The starting design was an 81-residue minibinder that laid its first helix across the helices and strands of a YafQ family toxin, from a type II toxin-antitoxin system of Candidatus Peregrinibacteria. All structures and binding outcomes here came from a model, and none was measured.

The target, possibly one domain of the full protein: MPAYTLILTKRFRKDIRKLQRSHYYDLRTLQEAIDTLAQGRQLSVQYRDHPLRGNLVGRRECHLAPDWLLVYRKCERTLVLILLRTGSHADVFSE

The starting binder: EPPSPSLVLLLLQYKAIKTVDPELAAEFEALMKNPKARAIFEAYLASDDDDDDTFPASDSPEARALKRIQRRYLRKVAKKA

A model of the two together, with the target as the first chain:
Amino acid sequence: MPAYTLILTKRFRKDIRKLQRSHYYDLRTLQEAIDTLAQGRQLSVQYRDHPLRGNLVGRRECHLAPDWLLVYRKCERTLVLILLRTGSHADVFSE
Amino acid sequence: EPPSPSLVLLLLQYKAIKTVDPELAAEFEALMKNPKARAIFEAYLASDDDDDDTFPASDSPEARALKRIQRRYLRKVAKKA
Repeated sequence: MPAYTLILTKRFRKDIRKLQRSHYYDLRTLQEAIDTLAQGRQLSVQYRDHPLRGNLVGRRECHLAPDWLLVYRKCERTLVLILLRTGSHADVFSE
Repeated sequence: EPPSPSLVLLLLQYKAIKTVDPELAAEFEALMKNPKARAIFEAYLASDDDDDDTFPASDSPEARALKRIQRRYLRKVAKKA
């Protein structure tokens, strides 16, 4: 049923745990976005899903809420969806 | 009410395993019904340990089963990547 192989990075798992410290983050929104992507479907326009410039395999970012990002990599050749980061802009890009 | 981070991660891990090996996903699902195995997995999710993708130190059958499942999953993921 899912079109993509789903991979969770260690950093993504840590990001998820950090989100629980705030009532702002409704994790059902995150689950819905991931399910849509894993099925090979397009996110609705409100997510403002767009590519980021990265390494050899492009990264993408979408907006789960005004200051809540999901950063992922989607390799169409191998049908792999890699979840990289989630959280506020400051947390995701503070490095 | 939003689901807990542990439940979300459990479900995402199950889905991730299922995308590469449905039989391994069934093993994981069955193992998560064991309270000892579930507690070990939840401790792994809560760990601040710097050692990547490593379950907490334990010589229990439940910890060994989780380690085997994780190694088989990662092997299949690397093959697809």

Along binder helix 1, P5, V8, L9, L12 and A16 formed a nonpolar stripe against a target surface that included L6, I16, L27 and I34. Binder K15 paired with target D35, and binder T19 hydrogen-bonded to the backbone of target L6. Helix 3 and the acidic loop after it faced the target's basic K10, R13 and R17, while helix 4 reached target T5 and I7. Each step mutated the best design so far, called the parent, and was judged against it.

Step 1 combined A16P in helix 1 with Y73D in helix 4. A16 had rested on target L6, and Y73 had grazed target L6, I7 and L8. Predicted binding was greatly reduced, and the variant could not be placed reliably. Proline lacks the backbone hydrogen a helix needs, and aspartate would bring charge near nonpolar residues, so either could have been responsible.

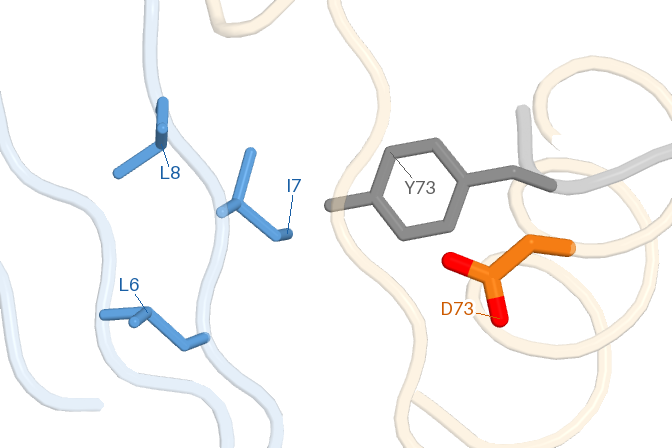
Y73D laid onto the parent's pose, with the old side chain in gray, the new one in orange and target L6, I7 and L8 in blue. In every panel, a dashed line is a polar contact in that particular model; the discussion ignores those that don't recur across predictions.

Step 2 made P3W, L11T and T19K. P3 had leaned on target R28, L11 had brushed target Q31, and T19 had met target P2 and T5 besides making its hydrogen bond. The modelled interaction got weaker, with no dependable pose. A long lysine may have fitted poorly against the target's strand, though its effect was not separated from the others.

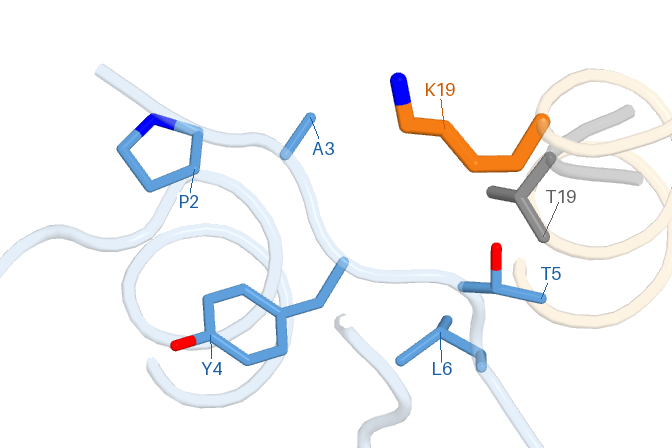
T19K beside target P2, A3, Y4, T5 and L6.

Step 3 brought E1I, A16V and L45F. E1 had no lasting partner, A16 sat on target L6, and the backbone of L45 bonded to target R17. This variant was expected to be a weaker binder, and its placement was uncertain. Both replacements of A16 had now accompanied losses, suggesting a need for a small, helix-friendly residue, although neither was tested alone.

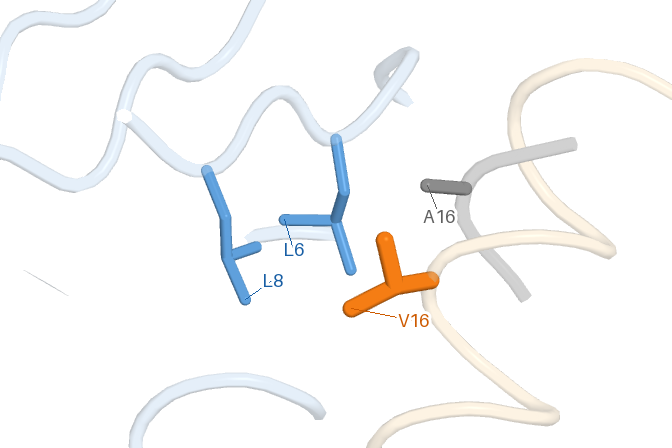
A16V with target L6 and L8.

Step 4 tested P3E, in the opening loop where proline had lain against target R28. Predicted binding was essentially unchanged, and the parent was retained. The glutamate found no steady partner, and binder P5 lost touch with target L27. Placing an acid near an arginine did not produce a salt bridge, perhaps because the chain end was mobile.

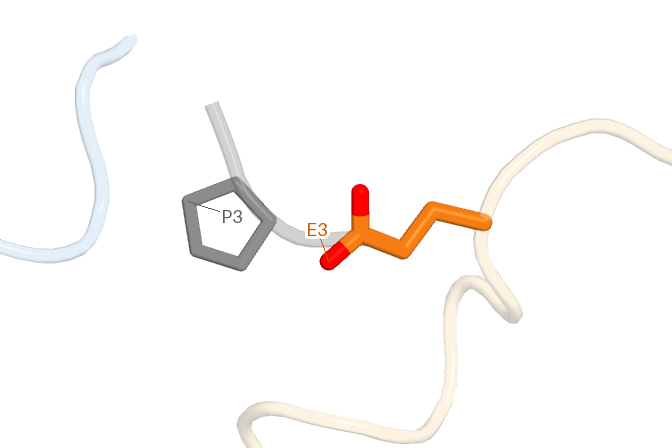
P3E, with the parent laid onto the new pose and no target residue near enough to draw.

Step 5 made Y73I, replacing the ring that had skimmed target L6, I7 and L8. The modelled interaction stayed about as strong. Isoleucine made no persistent contact, and binder V77 came away from target I7, so these helix 4 contacts seemed to contribute little.

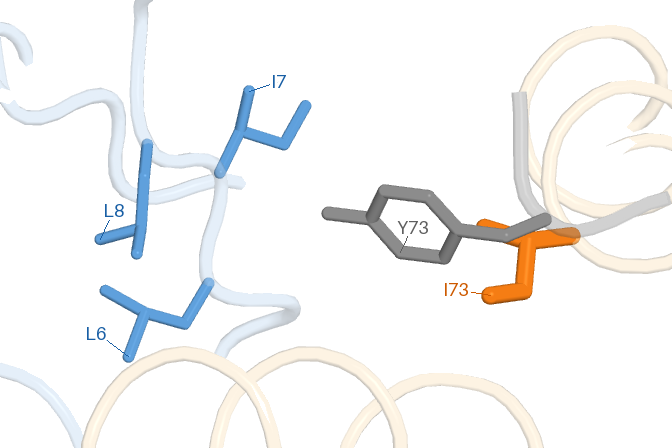
Y73I near target L6, I7 and L8.

Step 6 paired S47Y, at a loop position without a steady contact, with K80Y, where lysine had packed against and hydrogen-bonded to target T5. The pair was predicted to leave binding much as it was. Y80 settled on target I7 and V80, but the bond from binder L45 to target R17 and the salt bridge from binder D53 to target R13 disappeared. Gains and losses may have cancelled.

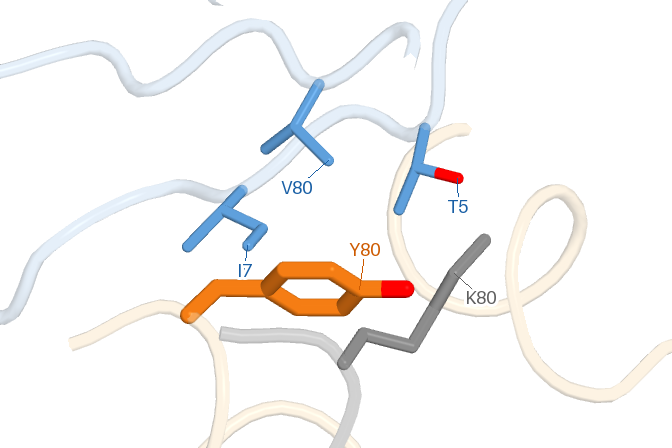
K80Y with target T5, I7 and V80, the parent laid onto the new pose.

Step 7 moved a negative charge through A46D and D52A. A46 had been just within reach of target R17, and D52 had formed a salt bridge with target K10. Predicted binding held level. D46 only brushed R17 and A52 only brushed K10, suggesting that one exposed salt bridge was dispensable in a loop so rich in aspartates.

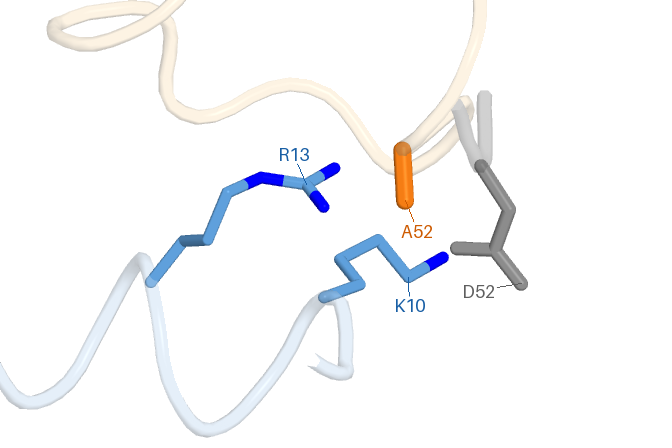
D52A with target K10 and R13.

Step 8 tried A46E alone, at the same helix 3 position bordering target R17. The variant was expected to bind about as well as the parent. Even this longer acid scarcely met the arginine, and binder V8 lost its packing on target Q31. Position 46 appeared poorly placed for charge pairing.

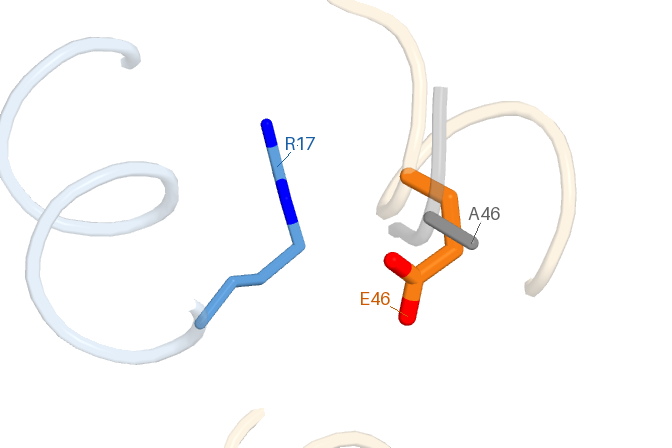
A46E beside target R17.

Step 9 made L11S, shortening a helix 1 side chain that had lightly touched target Q31. There was no appreciable change in predicted binding. Serine kept the same faint contact, consistent with a position on the rim of the interface.

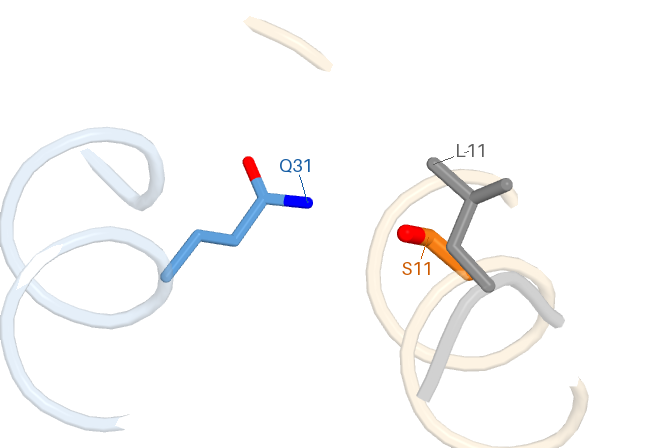
L11S beside target Q31.

Step 10 combined L11Y, D50I and A81V. L11 and D50 had grazed target Q31 and K10 respectively, and A81 had no regular partner. The modelled interaction was about the same, so the starting design remained the parent. Y11 packed on target Q31 and D35 and hydrogen-bonded to the latter, I50 lay on target K10, and V81 brushed target I7. Binder K15 also gained packing on target L6 and D35. A richer set of contacts thus did not guarantee a better prediction.

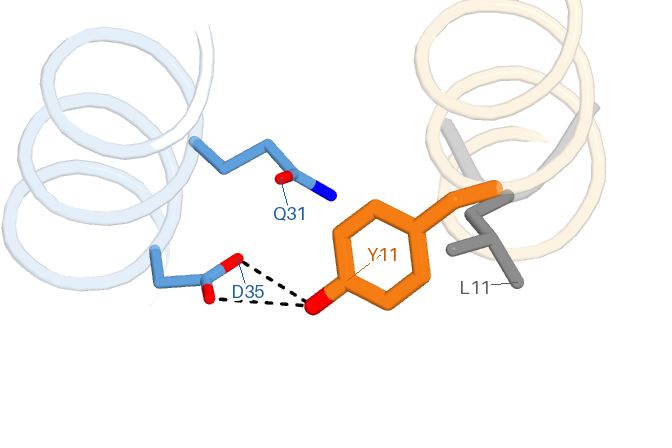
L11Y with target Q31 and D35.

Step 11 made T19S and Y44W. T19 had touched target P2 and T5 and bonded to the backbone of target L6, while Y44 had hydrogen-bonded to target R13. Predicted binding was improved, and this variant became the parent. S19 kept the backbone bond and the T5 contact, and W44 packed against R13. A broad aromatic ring suits arginine's flat charged group, and serine preserves a hydroxyl with less bulk, so either might have helped.

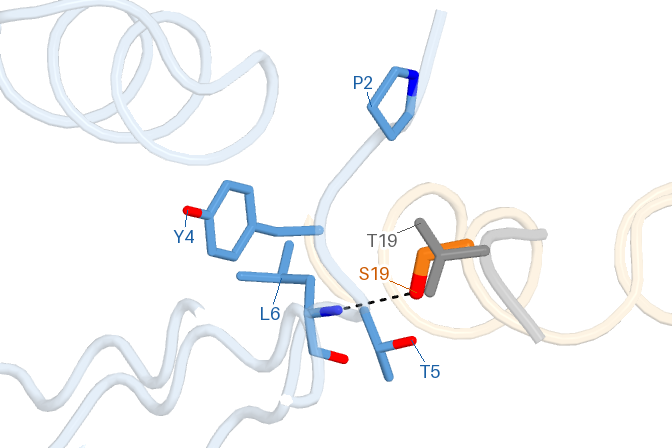
T19S with target P2, Y4, T5 and L6.

Step 12 reversed a charge with K15E, where lysine had formed a salt bridge with target D35. The mutation was predicted to diminish binding and was dropped. E15 merely grazed target L6, the bridge was gone, and binder V8 slipped off target Q31. This single change pointed to a real role for a positive charge opposite D35.

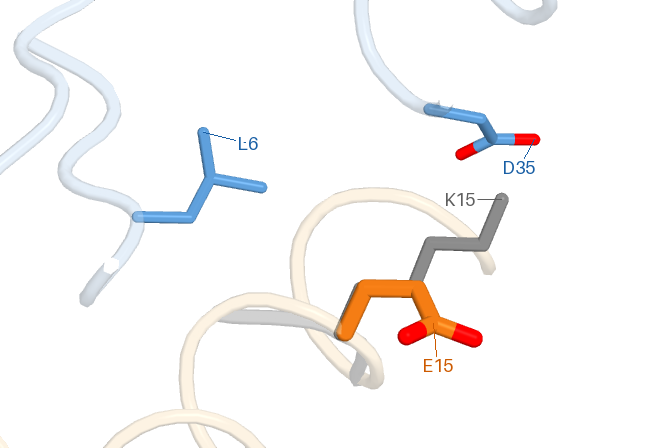
K15E with target L6 and D35.

Step 13 introduced K15H and S19I, altering both the partner of target D35 and the hydroxyl bonded to the backbone of target L6. The modelled interaction got much weaker. H15 held no steady contact, and I19 lay on target A3 and Y4 without the hydrogen bond. A salt bridge from binder D48 to target R17 also vanished, although binder P5 and V77 gained packing. Removing both polar anchors of helix 1 probably outweighed those gains.

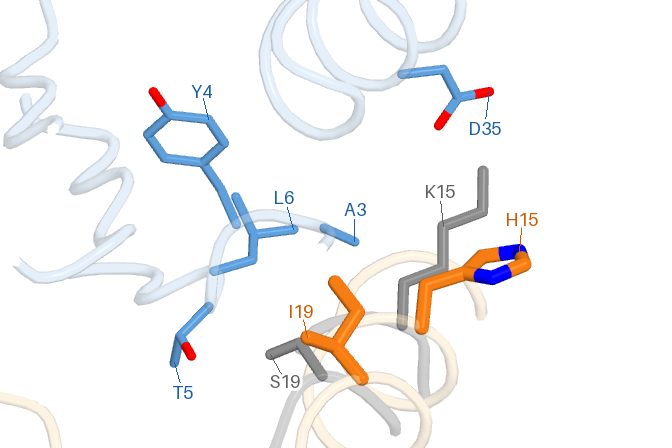
S19I and K15H with target A3, Y4, T5, L6 and D35.

Step 14 made S6L, early in binder helix 1, where serine had no stable contact with the target. The result was expected to be a stronger binder and was carried forward. The leucine had no steady partner either, but neighbouring P5 now packed on target I16. The benefit was presumably indirect, perhaps because leucine favors helix formation or adjusted how the helix sat.

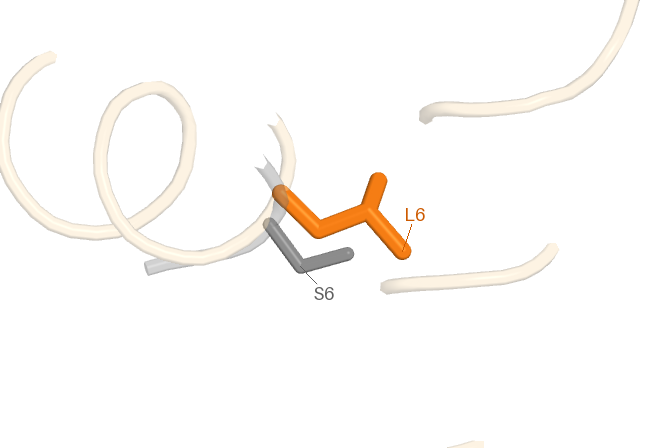
S6L, with no target residue close enough to be shown.

Step 15 combined V8I, L12F and D50P. In the parent, V8 lay on target L27 and Q31, L12 lay on target L8 and I34, and D50 paired with target K14. Predicted binding was sharply reduced. F12 spread over target L6, L8, Q31 and I34, while I8 kept only target L27. P50 lost the salt bridge, and binder P5 left target I16. The bulky ring may have wedged helix 1 out of position, but the other mutations could also have contributed.

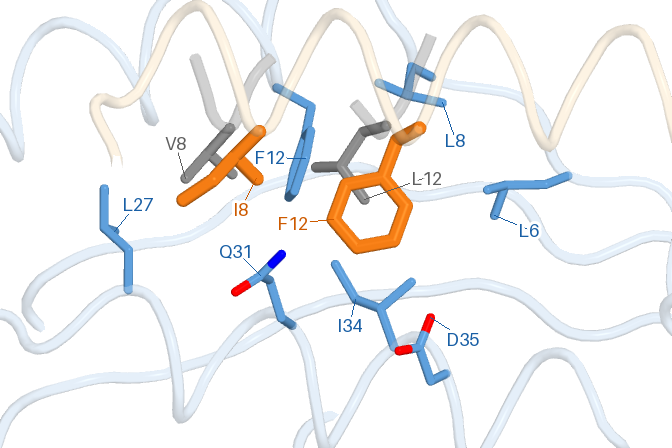
L12F and V8I among target L6, L8, F12, L27, Q31, I34 and D35.

Step 16 made E1Q and L11I, at positions in marginal contact with target R28 and Q31 respectively. The modelled interaction got stronger, and both mutations entered the parent. The new residues made the same marginal contacts, which left the gain unexplained.

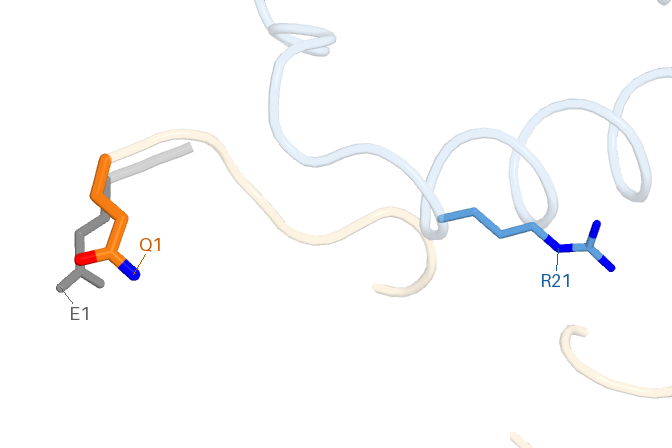
E1Q with target R21.

Step 17 brought P3L, Q70W and A81Q. P3 had rested on target R28, whereas Q70 and A81 had no consistent partners. Together they were predicted to boost binding, and all were kept. L3 covered target L27 as well as R28, Q81 packed on target I7, and W70 made no steady contact. Binder L12 gained target F12, while binder Y73 lost a hydrogen bond to the backbone of target L6. Extra packing at both ends of the chain was a plausible cause, though no mutation was isolated.

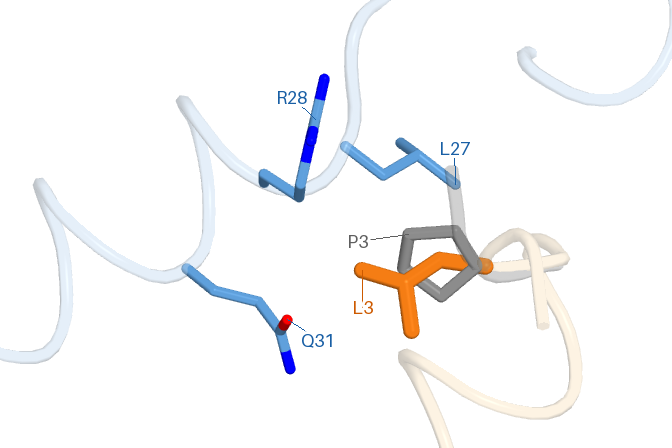
P3L with target L27, R28 and Q31.

Step 18 tested V8L, enlarging the residue that sat on target L27 and Q31. Predicted binding was effectively unchanged, so valine stayed. The leucine also reached target L30, but binder L12 lost target F12, apparently trading one nonpolar contact for another.

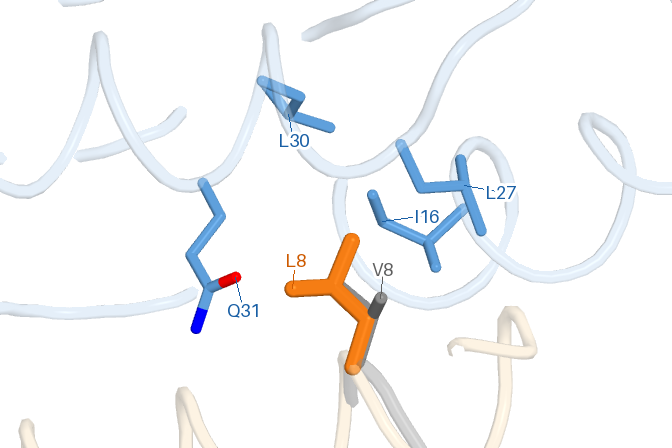
V8L with target I16, L27, L30 and Q31.

Step 19 combined L9D, P22W and V77W. L9 had packed against target R13 and I16, P22 against target M1, and V77 against target I7. The variant was expected to be a far weaker binder, and no trustworthy pose emerged. Burying an aspartate against I16 would probably be costly even with R13 nearby, although either tryptophan might also have crowded the interface.

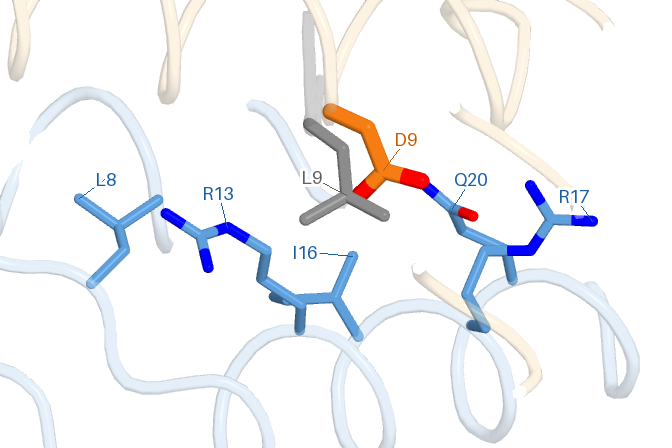
L9D with target L8, R13, I16, R17 and Q20.

The best design was the one from step 17, carrying E1Q, P3L, S6L, L11I, T19S, Y44W, Q70W and A81Q. Its predicted binding was greatly improved over the start, and its interface was modelled with confidence.

Its sequence: QPLSPLLVLLILQYKAIKSVDPELAAEFEALMKNPKARAIFEAWLASDDDDDDTFPASDSPEARALKRIWRRYLRKVAKKQ

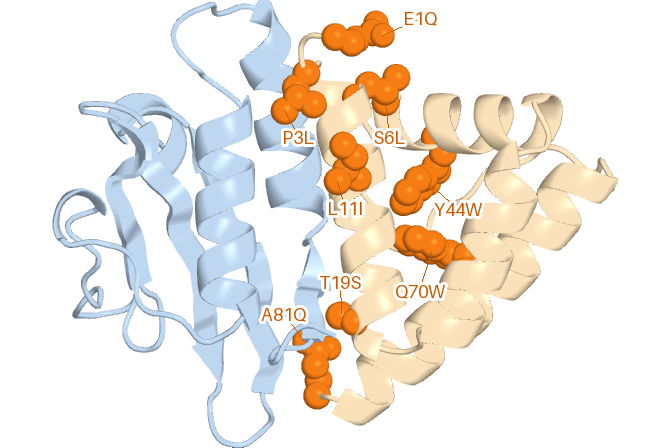
The whole final complex, with the target in pale blue, the binder in pale orange and side chains that differ from the start as orange spheres.

Overall, the predictions favored a binder whose first helix offered modestly sized nonpolar side chains: P5 and L9 on target I16, valine or leucine at position 8 on target L27, L12 on target L8, F12 and I34, and A16 on target L6. They also favored polar anchors on that helix, namely a positive residue at position 15 for target D35 and a small hydroxyl residue at position 19 for the backbone of target L6.

Around that core, the favored design placed L3 on target L27 and R28, W44 on target R13 and Q81 on target I7, though each arrived with other mutations. Leucine at binder position 6 helped on its own without a steady contact. An acidic loop complemented the target's basic patch, while binder positions 11, 46 and 52 tolerated substitution.

The clearest thing to avoid was an acid at binder position 15. On the evidence of combined mutations, the predictions also disfavored charge at position 9, an aromatic ring at 12, proline or valine at 16, and a larger side chain without a hydroxyl at 19.